# Swapping antibody side chains against a DUF6894 protein

Target, a DUF6894 domain-containing protein from Bradyrhizobium sp.: MPRYFFNVYHDRALIDDEGEELPDKHTAWKEATMTTGQMLQSMDGSFLPGTEWRLEVTDEFANPLYVIHVIAEKPR

Starting antibody Fv: VH: QVQLKQSGPGLVQPGGSLSITCTVSGFSLTSAPDHWVRQSPGKGLEWLGVIFPYGIANYNTPFTSRLSINKDNSKSQVFFKMNSLQSNDTAIYYCARSKKGILLIMAYWGQGTLVTVSA VL: DIQMTQSPVILSVSPGERVSFSCRASQSVSKFLHWYQQRTNGSPRLLIKYATVLQSGIPSRFSGSGSGTDFTLSINSVESEDIADYYCQQLYSFPLTFGAGTKLELK

The site combines an acidic loop around Asp16 to Asp24, a helical stretch from Thr27 to Met43, and hydrophobic strand residues including Phe6, Val8 and Trp53.

HC and LC mark the antibody's heavy and light chains; unmarked residues are the target's. Numbering is sequential along each chain. Every design modifies the best so far, called the parent. All structures and outcomes are computed, not measured.

## HC Ile102Leu

Q: If built, would HC Ile102Leu bind better than the starting antibody?

A: Probably not; it is predicted to fall short. Neither version settles into a reliable pose, so contacts cannot explain the decline. The start remains the parent.

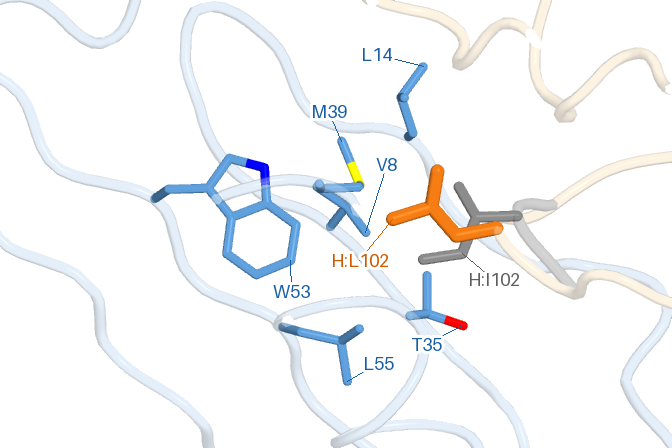
HC Ile102Leu, old side chain gray and new orange, with target Val8, Leu14, Thr35, Met39, Trp53 and Leu55 in blue. The close-ups each come from a single predicted structure, whose polar contacts are dashed; the text goes by what most predictions agree on, which may be fewer bonds.

## HC Pro53Glu and LC Ser30Asp

Q: Does HC Pro53Glu with LC Ser30Asp outperform the parent?

A: Yes, in predicted binding. A credible pose emerges, with HC Glu53 in CDR-H2 forming a salt bridge to Arg12, while LC Asp30 in CDR-L1 finds no stable partner. The charge pair plausibly helps, though neither swap is tested alone. Both carry forward.

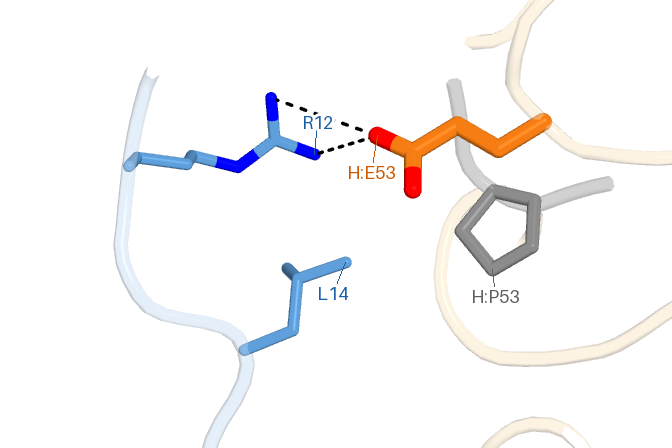
HC Pro53Glu with target Arg12 and Leu14.

## LC Tyr92Asp

Q: What happens to predicted affinity with LC Tyr92Asp?

A: It rises. The CDR-L3 tyrosine rests against Lys30 and hydrogen-bonds to it through the backbone. Aspartate keeps that bond and replaces the packing with a salt bridge, apparently a better match for lysine's positive charge. The swap is kept.

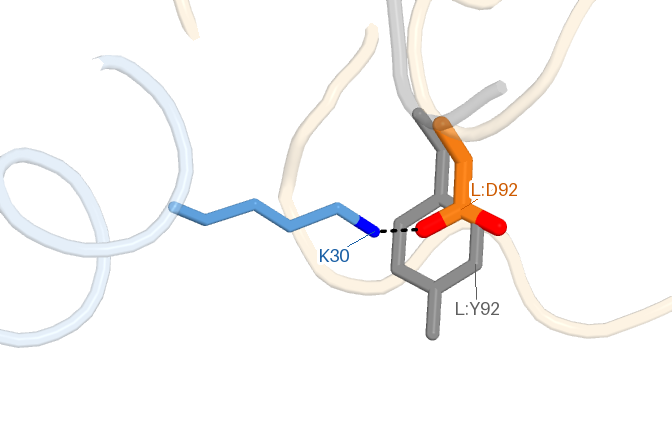
LC Tyr92Asp with target Lys30.

## HC Phe52Trp and HC Lys100Phe

Q: Where does HC Phe52Trp with HC Lys100Phe land relative to the parent?

A: Below it in predicted binding. The CDR-H2 tryptophan keeps Gln38 but trades Met39 for Thr35 and Ser42. In CDR-H3, a hydrogen bond to Ile15's backbone gives way to packing against Asp16. Either swap could be responsible, and the pair is dropped.

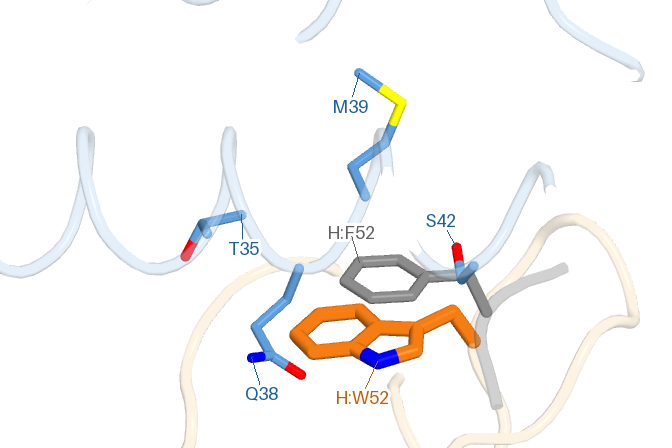
HC Phe52Trp with target Thr35, Gln38, Met39 and Ser42.

## HC Ile105Leu

Q: How would binding shift with HC Ile105Leu?

A: It is predicted to weaken. This CDR-H3 isoleucine sits against Glu20, which leucine only grazes, and HC Asn58 loses its bond to Gln38's backbone. Branching seems to matter even at equal size. Isoleucine stays.

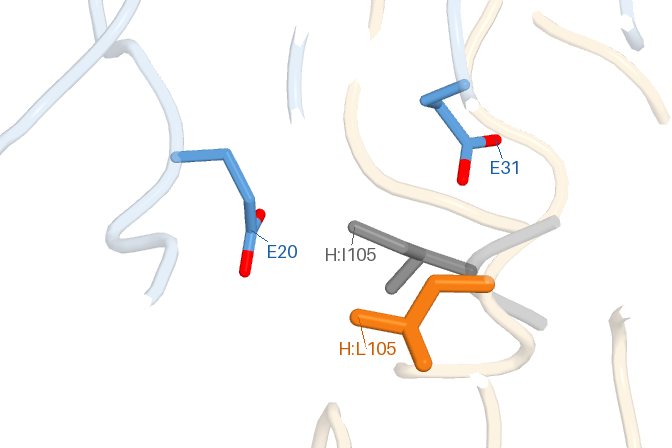
HC Ile105Leu with target Glu20 and Glu31.

## HC Lys99Arg

Q: Should I expect HC Lys99Arg to boost binding?

A: No, expect a decline. Arginine preserves this CDR-H3 position's salt bridges to Glu18 and Glu20 and its bond to Gly19's backbone, but brings positive charge near Arg3. Repulsion may be the cost. Lysine stays.

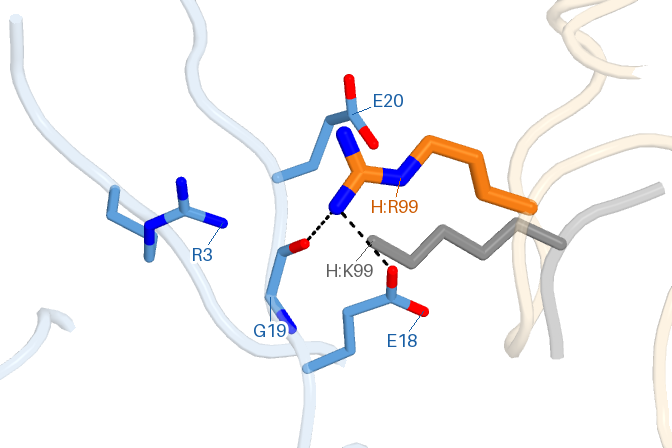
HC Lys99Arg with target Arg3, Glu18, Gly19 and Glu20.

## HC Leu104Asp and LC Asp30Tyr

Q: Would a design with HC Leu104Asp and LC Asp30Tyr beat the parent?

A: Probably not; modelled binding weakens. The CDR-H3 leucine touches Glu31 and Met34, and its backbone bonds to Glu31. Aspartate merely brushes Gln38, perhaps repelled by Glu31. LC position 30, hydrogen-bonded to His26 in this parent, switches to Asp24. The effects cannot be separated, and neither swap is kept.

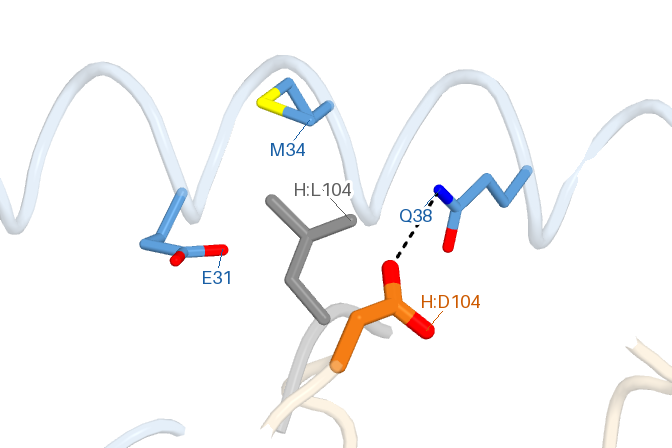
HC Leu104Asp with target Glu31, Met34 and Gln38.

## HC Leu104Ser

Q: Is it fair to say HC Leu104Ser outperforms the parent?

A: No, it is predicted to underperform. Serine's hydroxyl bonds to Glu31, but leucine's backbone bond and packing disappear, as does the HC Glu53 bridge to Arg12. In this parent, the new bond seems insufficient compensation. The swap is dropped.

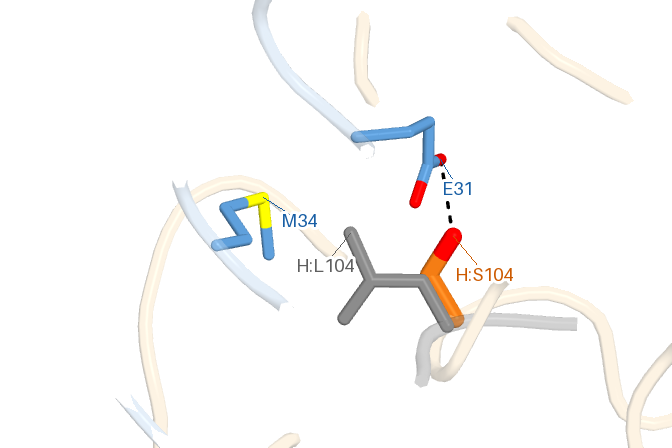
HC Leu104Ser with target Glu31 and Met34.

## LC Asp30Ala and LC Phe32Val

Q: How does predicted affinity respond to LC Asp30Ala with LC Phe32Val?

A: It falls sharply. Both CDR-L1 side chains shrink: alanine loses the His26 hydrogen bond, and valine reaches only Lys30 where phenylalanine also covers Thr27. Either loss could loosen the hold on this end of the helix. Both swaps are discarded.

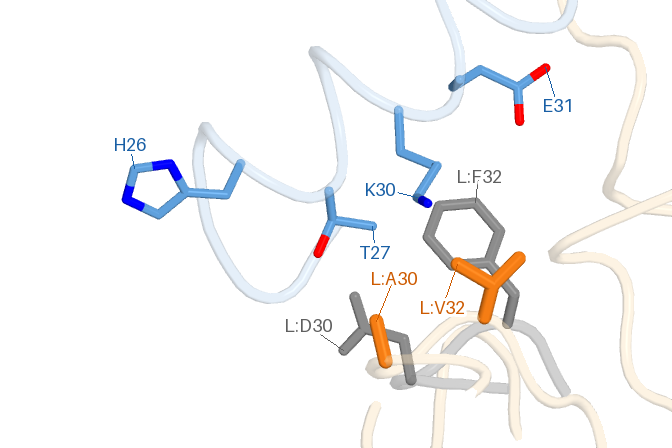
LC Phe32Val and LC Asp30Ala with target His26, Thr27, Lys30 and Glu31.

## HC Phe52Trp

Q: Where does HC Phe52Trp alone land against the parent?

A: Far below it in predicted binding. Tryptophan adds Thr35 and Ser42 to phenylalanine's Gln38 and Met39 contacts, but its CDR-H2 neighbours lose the Arg12 salt bridge and bonds to the Ser42 and Gln38 backbones. The larger ring may displace the loop. Phenylalanine stays.

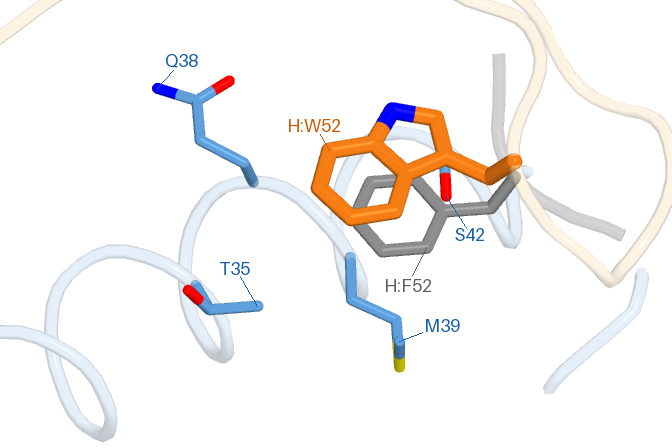
HC Phe52Trp with target Thr35, Gln38, Met39 and Ser42.

## LC Leu91Gly

Q: How would binding shift if the antibody took on LC Leu91Gly?

A: It is expected to weaken. Both residues only skim Met34, so direct contact explains little. Glycine may make CDR-L3 too flexible, and CDR-H2 also loses bonds to Gln38 and Ser42. Leucine stays.

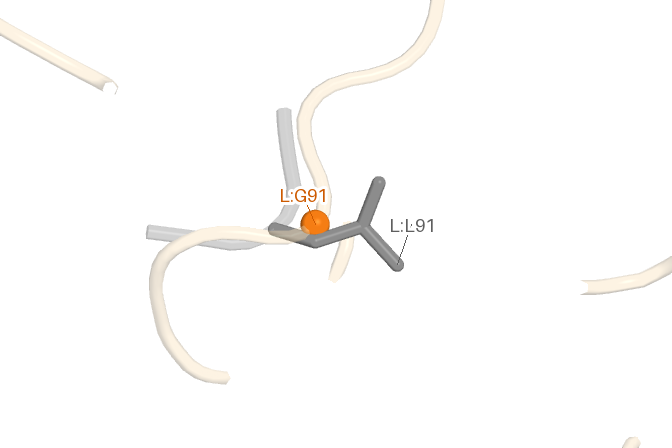
LC Leu91Gly, with no target residue near enough to draw.

## LC Lys49Arg

Q: Should I expect a boost from LC Lys49Arg?

A: No, expect a steep decline. This framework lysine pairs with Glu20. Arginine keeps that bridge and adds both a salt bridge to Glu21 and a bond to its backbone. However, CDR-H2 loses its bonds to the Gln38 and Ser42 backbones, suggesting that the local gain disturbs the wider fit. Lysine stays.

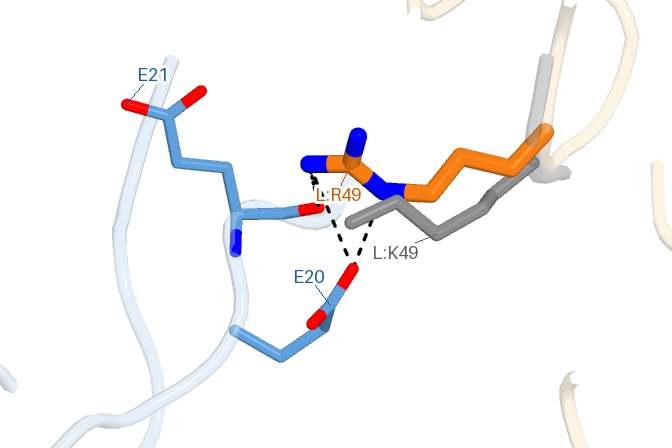
LC Lys49Arg with target Glu20 and Glu21.

## HC Asn58Ala and LC Val53Pro

Q: If built, would HC Asn58Ala with LC Val53Pro beat the parent?

A: Probably not; it is predicted to fall far short. Alanine in CDR-H2 touches Gln38 but cannot reproduce asparagine's hydrogen bonds to it. Proline in CDR-L2 retains Met1 while losing Glu21, Leu22 and Pro23. Either change could be costly, and neither is kept.

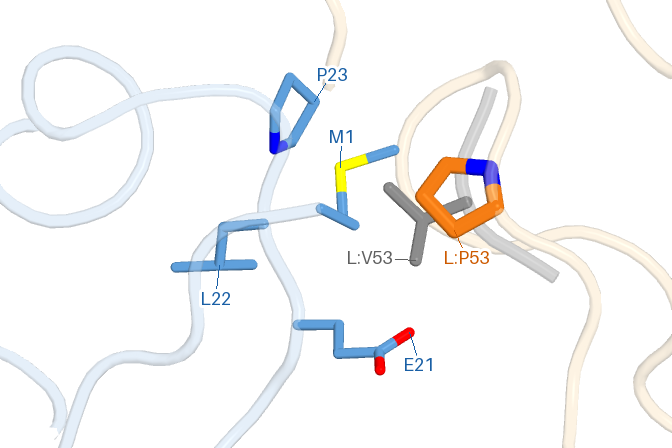
LC Val53Pro with target Met1, Glu21, Leu22 and Pro23.

## HC Ile56Lys and HC Lys100Phe

Q: Does HC Ile56Lys with HC Lys100Phe outperform the parent?

A: Yes, predicted binding improves. HC Lys56 in CDR-H2 keeps the backbone bond with Ser42 and lies against Asp44, whose charge should suit it. HC Phe100 exchanges the Ile15 hydrogen bond for packing against Val8, Leu14, Ile15 and Asp16, a largely hydrophobic surface suited to a ring. Neither swap earns sole credit, and both carry forward.

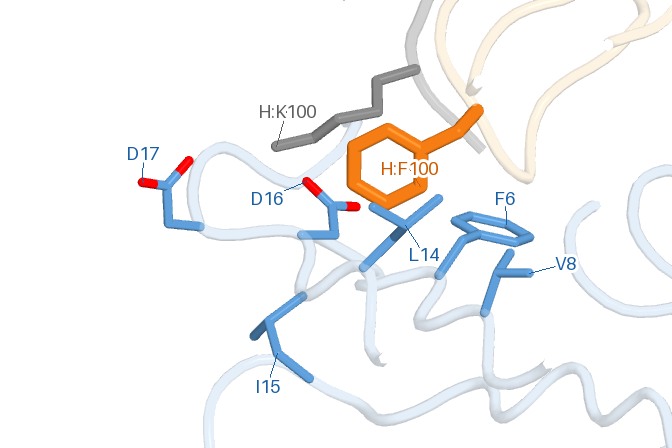
HC Lys100Phe with target Phe6, Val8 and Leu14 through Asp17.

## HC Lys56His

Q: What does HC Lys56His do to predicted affinity?

A: It holds about steady. Histidine leans on Ser42 and Met43, giving up lysine's Asp44 contact and backbone bond with Ser42. The new packing may offset those losses. With no clear gain, lysine stays.

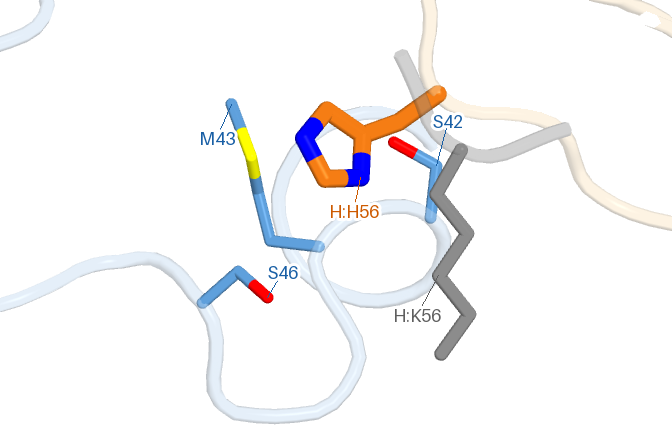
HC Lys56His, the old binder overlaid on the new pose, with target Ser42, Met43 and Ser46.

## LC Lys31Tyr

Q: Where does LC Lys31Tyr land relative to the parent?

A: Below it in predicted binding. Both CDR-L1 side chains touch Pro23, leaving no clear local explanation. Farther away, HC Lys99 loses the salt bridge it makes to Asp16 in this parent, which may contribute. The swap is dropped.

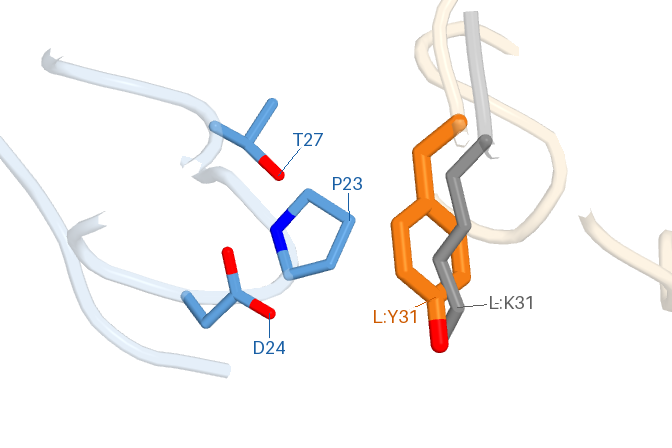
LC Lys31Tyr with target Pro23, Asp24 and Thr27.

## HC Ile105Tyr and LC Val53Leu

Q: How would binding shift with HC Ile105Tyr and LC Val53Leu?

A: It is predicted to weaken greatly. Tyrosine still touches Glu20 and adds a hydrogen bond, while leucine trades Glu21 for Leu22. Elsewhere, HC Lys99 loses Asp16 and nears Arg3, and HC Leu103 loses its backbone bond to Glu31. Extra bulk at either position may shift CDR-H3. Neither swap is kept.

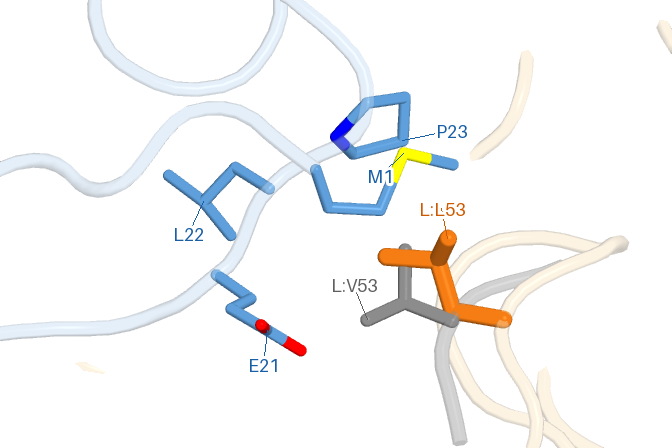
LC Val53Leu with target Met1, Glu21, Leu22 and Pro23.

## HC Leu104Ser on the current parent

Q: Should I expect HC Leu104Ser to boost this parent's binding?

A: Yes, a boost is predicted. Serine again gives up packing against Glu31 and Met34, but now bonds to Glu31 through both backbone and hydroxyl. The earlier parent, where this swap hurts, lacks HC Lys56 and HC Phe100; these may let the loop sit differently. The swap is kept.

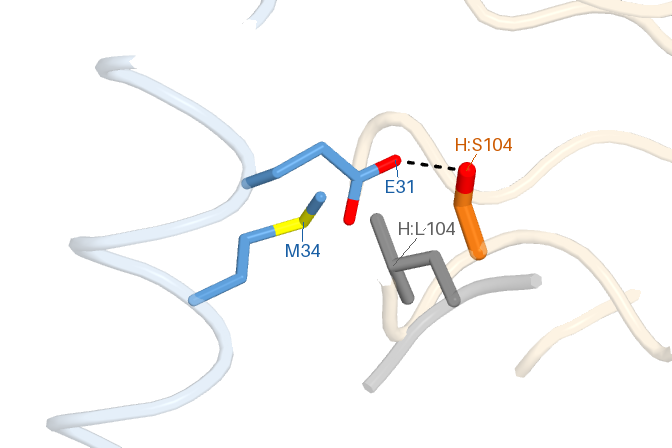
HC Leu104Ser with target Glu31 and Met34.

## What this target wants

The best design combines HC Pro53Glu, HC Ile56Lys, HC Lys100Phe, HC Leu104Ser, LC Ser30Asp and LC Tyr92Asp. It has a confidently modelled interface and far better predicted binding than the start.

Final sequence: VH: QVQLKQSGPGLVQPGGSLSITCTVSGFSLTSAPDHWVRQSPGKGLEWLGVIFEYGKANYNTPFTSRLSINKDNSKSQVFFKMNSLQSNDTAIYYCARSKFGILSIMAYWGQGTLVTVSA VL: DIQMTQSPVILSVSPGERVSFSCRASQSVDKFLHWYQQRTNGSPRLLIKYATVLQSGIPSRFSGSGSGTDFTLSINSVESEDIADYYCQQLDSFPLTFGAGTKLELK

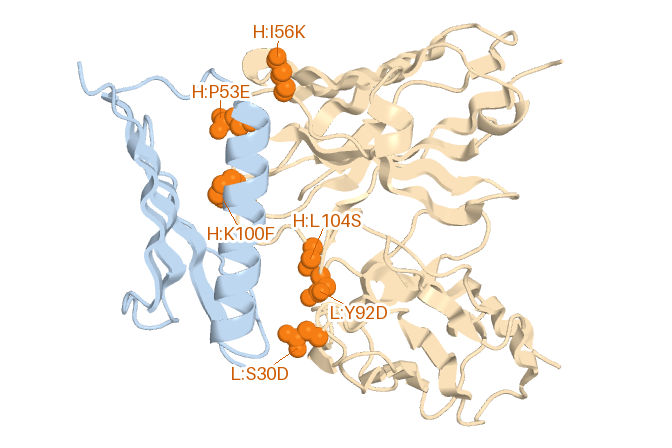
The final complex, target pale blue and binder pale orange, with changed side chains as orange spheres.

The predictions favor complementary charges: acids at HC 53 and LC 92 for Arg12 and Lys30, and lysines at HC 56, HC 99 and LC 49 for Asp44, Asp16 and Glu20. Histidine serves about equally at HC 56.

They also favor fitted hydrophobic packing: HC Phe52 on Gln38 and Met39, HC Phe100 now on Val8, Thr35 and Trp53, HC Ile102 on Phe6 and Leu22, LC Phe32 and LC Tyr50 around Thr27, and LC Val53 on Met1 and Pro23. Hydrogen bonds hold the helix, from HC Asn58 to Gln38, and from HC Ser104 and the HC Leu103 backbone to Glu31.

They disfavor tryptophan at HC 52, arginine at HC 99 or LC 49, leucine at HC 105, glycine at LC 91 and tyrosine at LC 31. Added local contacts often accompany lost bonds elsewhere, so judge each swap across the whole interface, and on the parent that will carry it.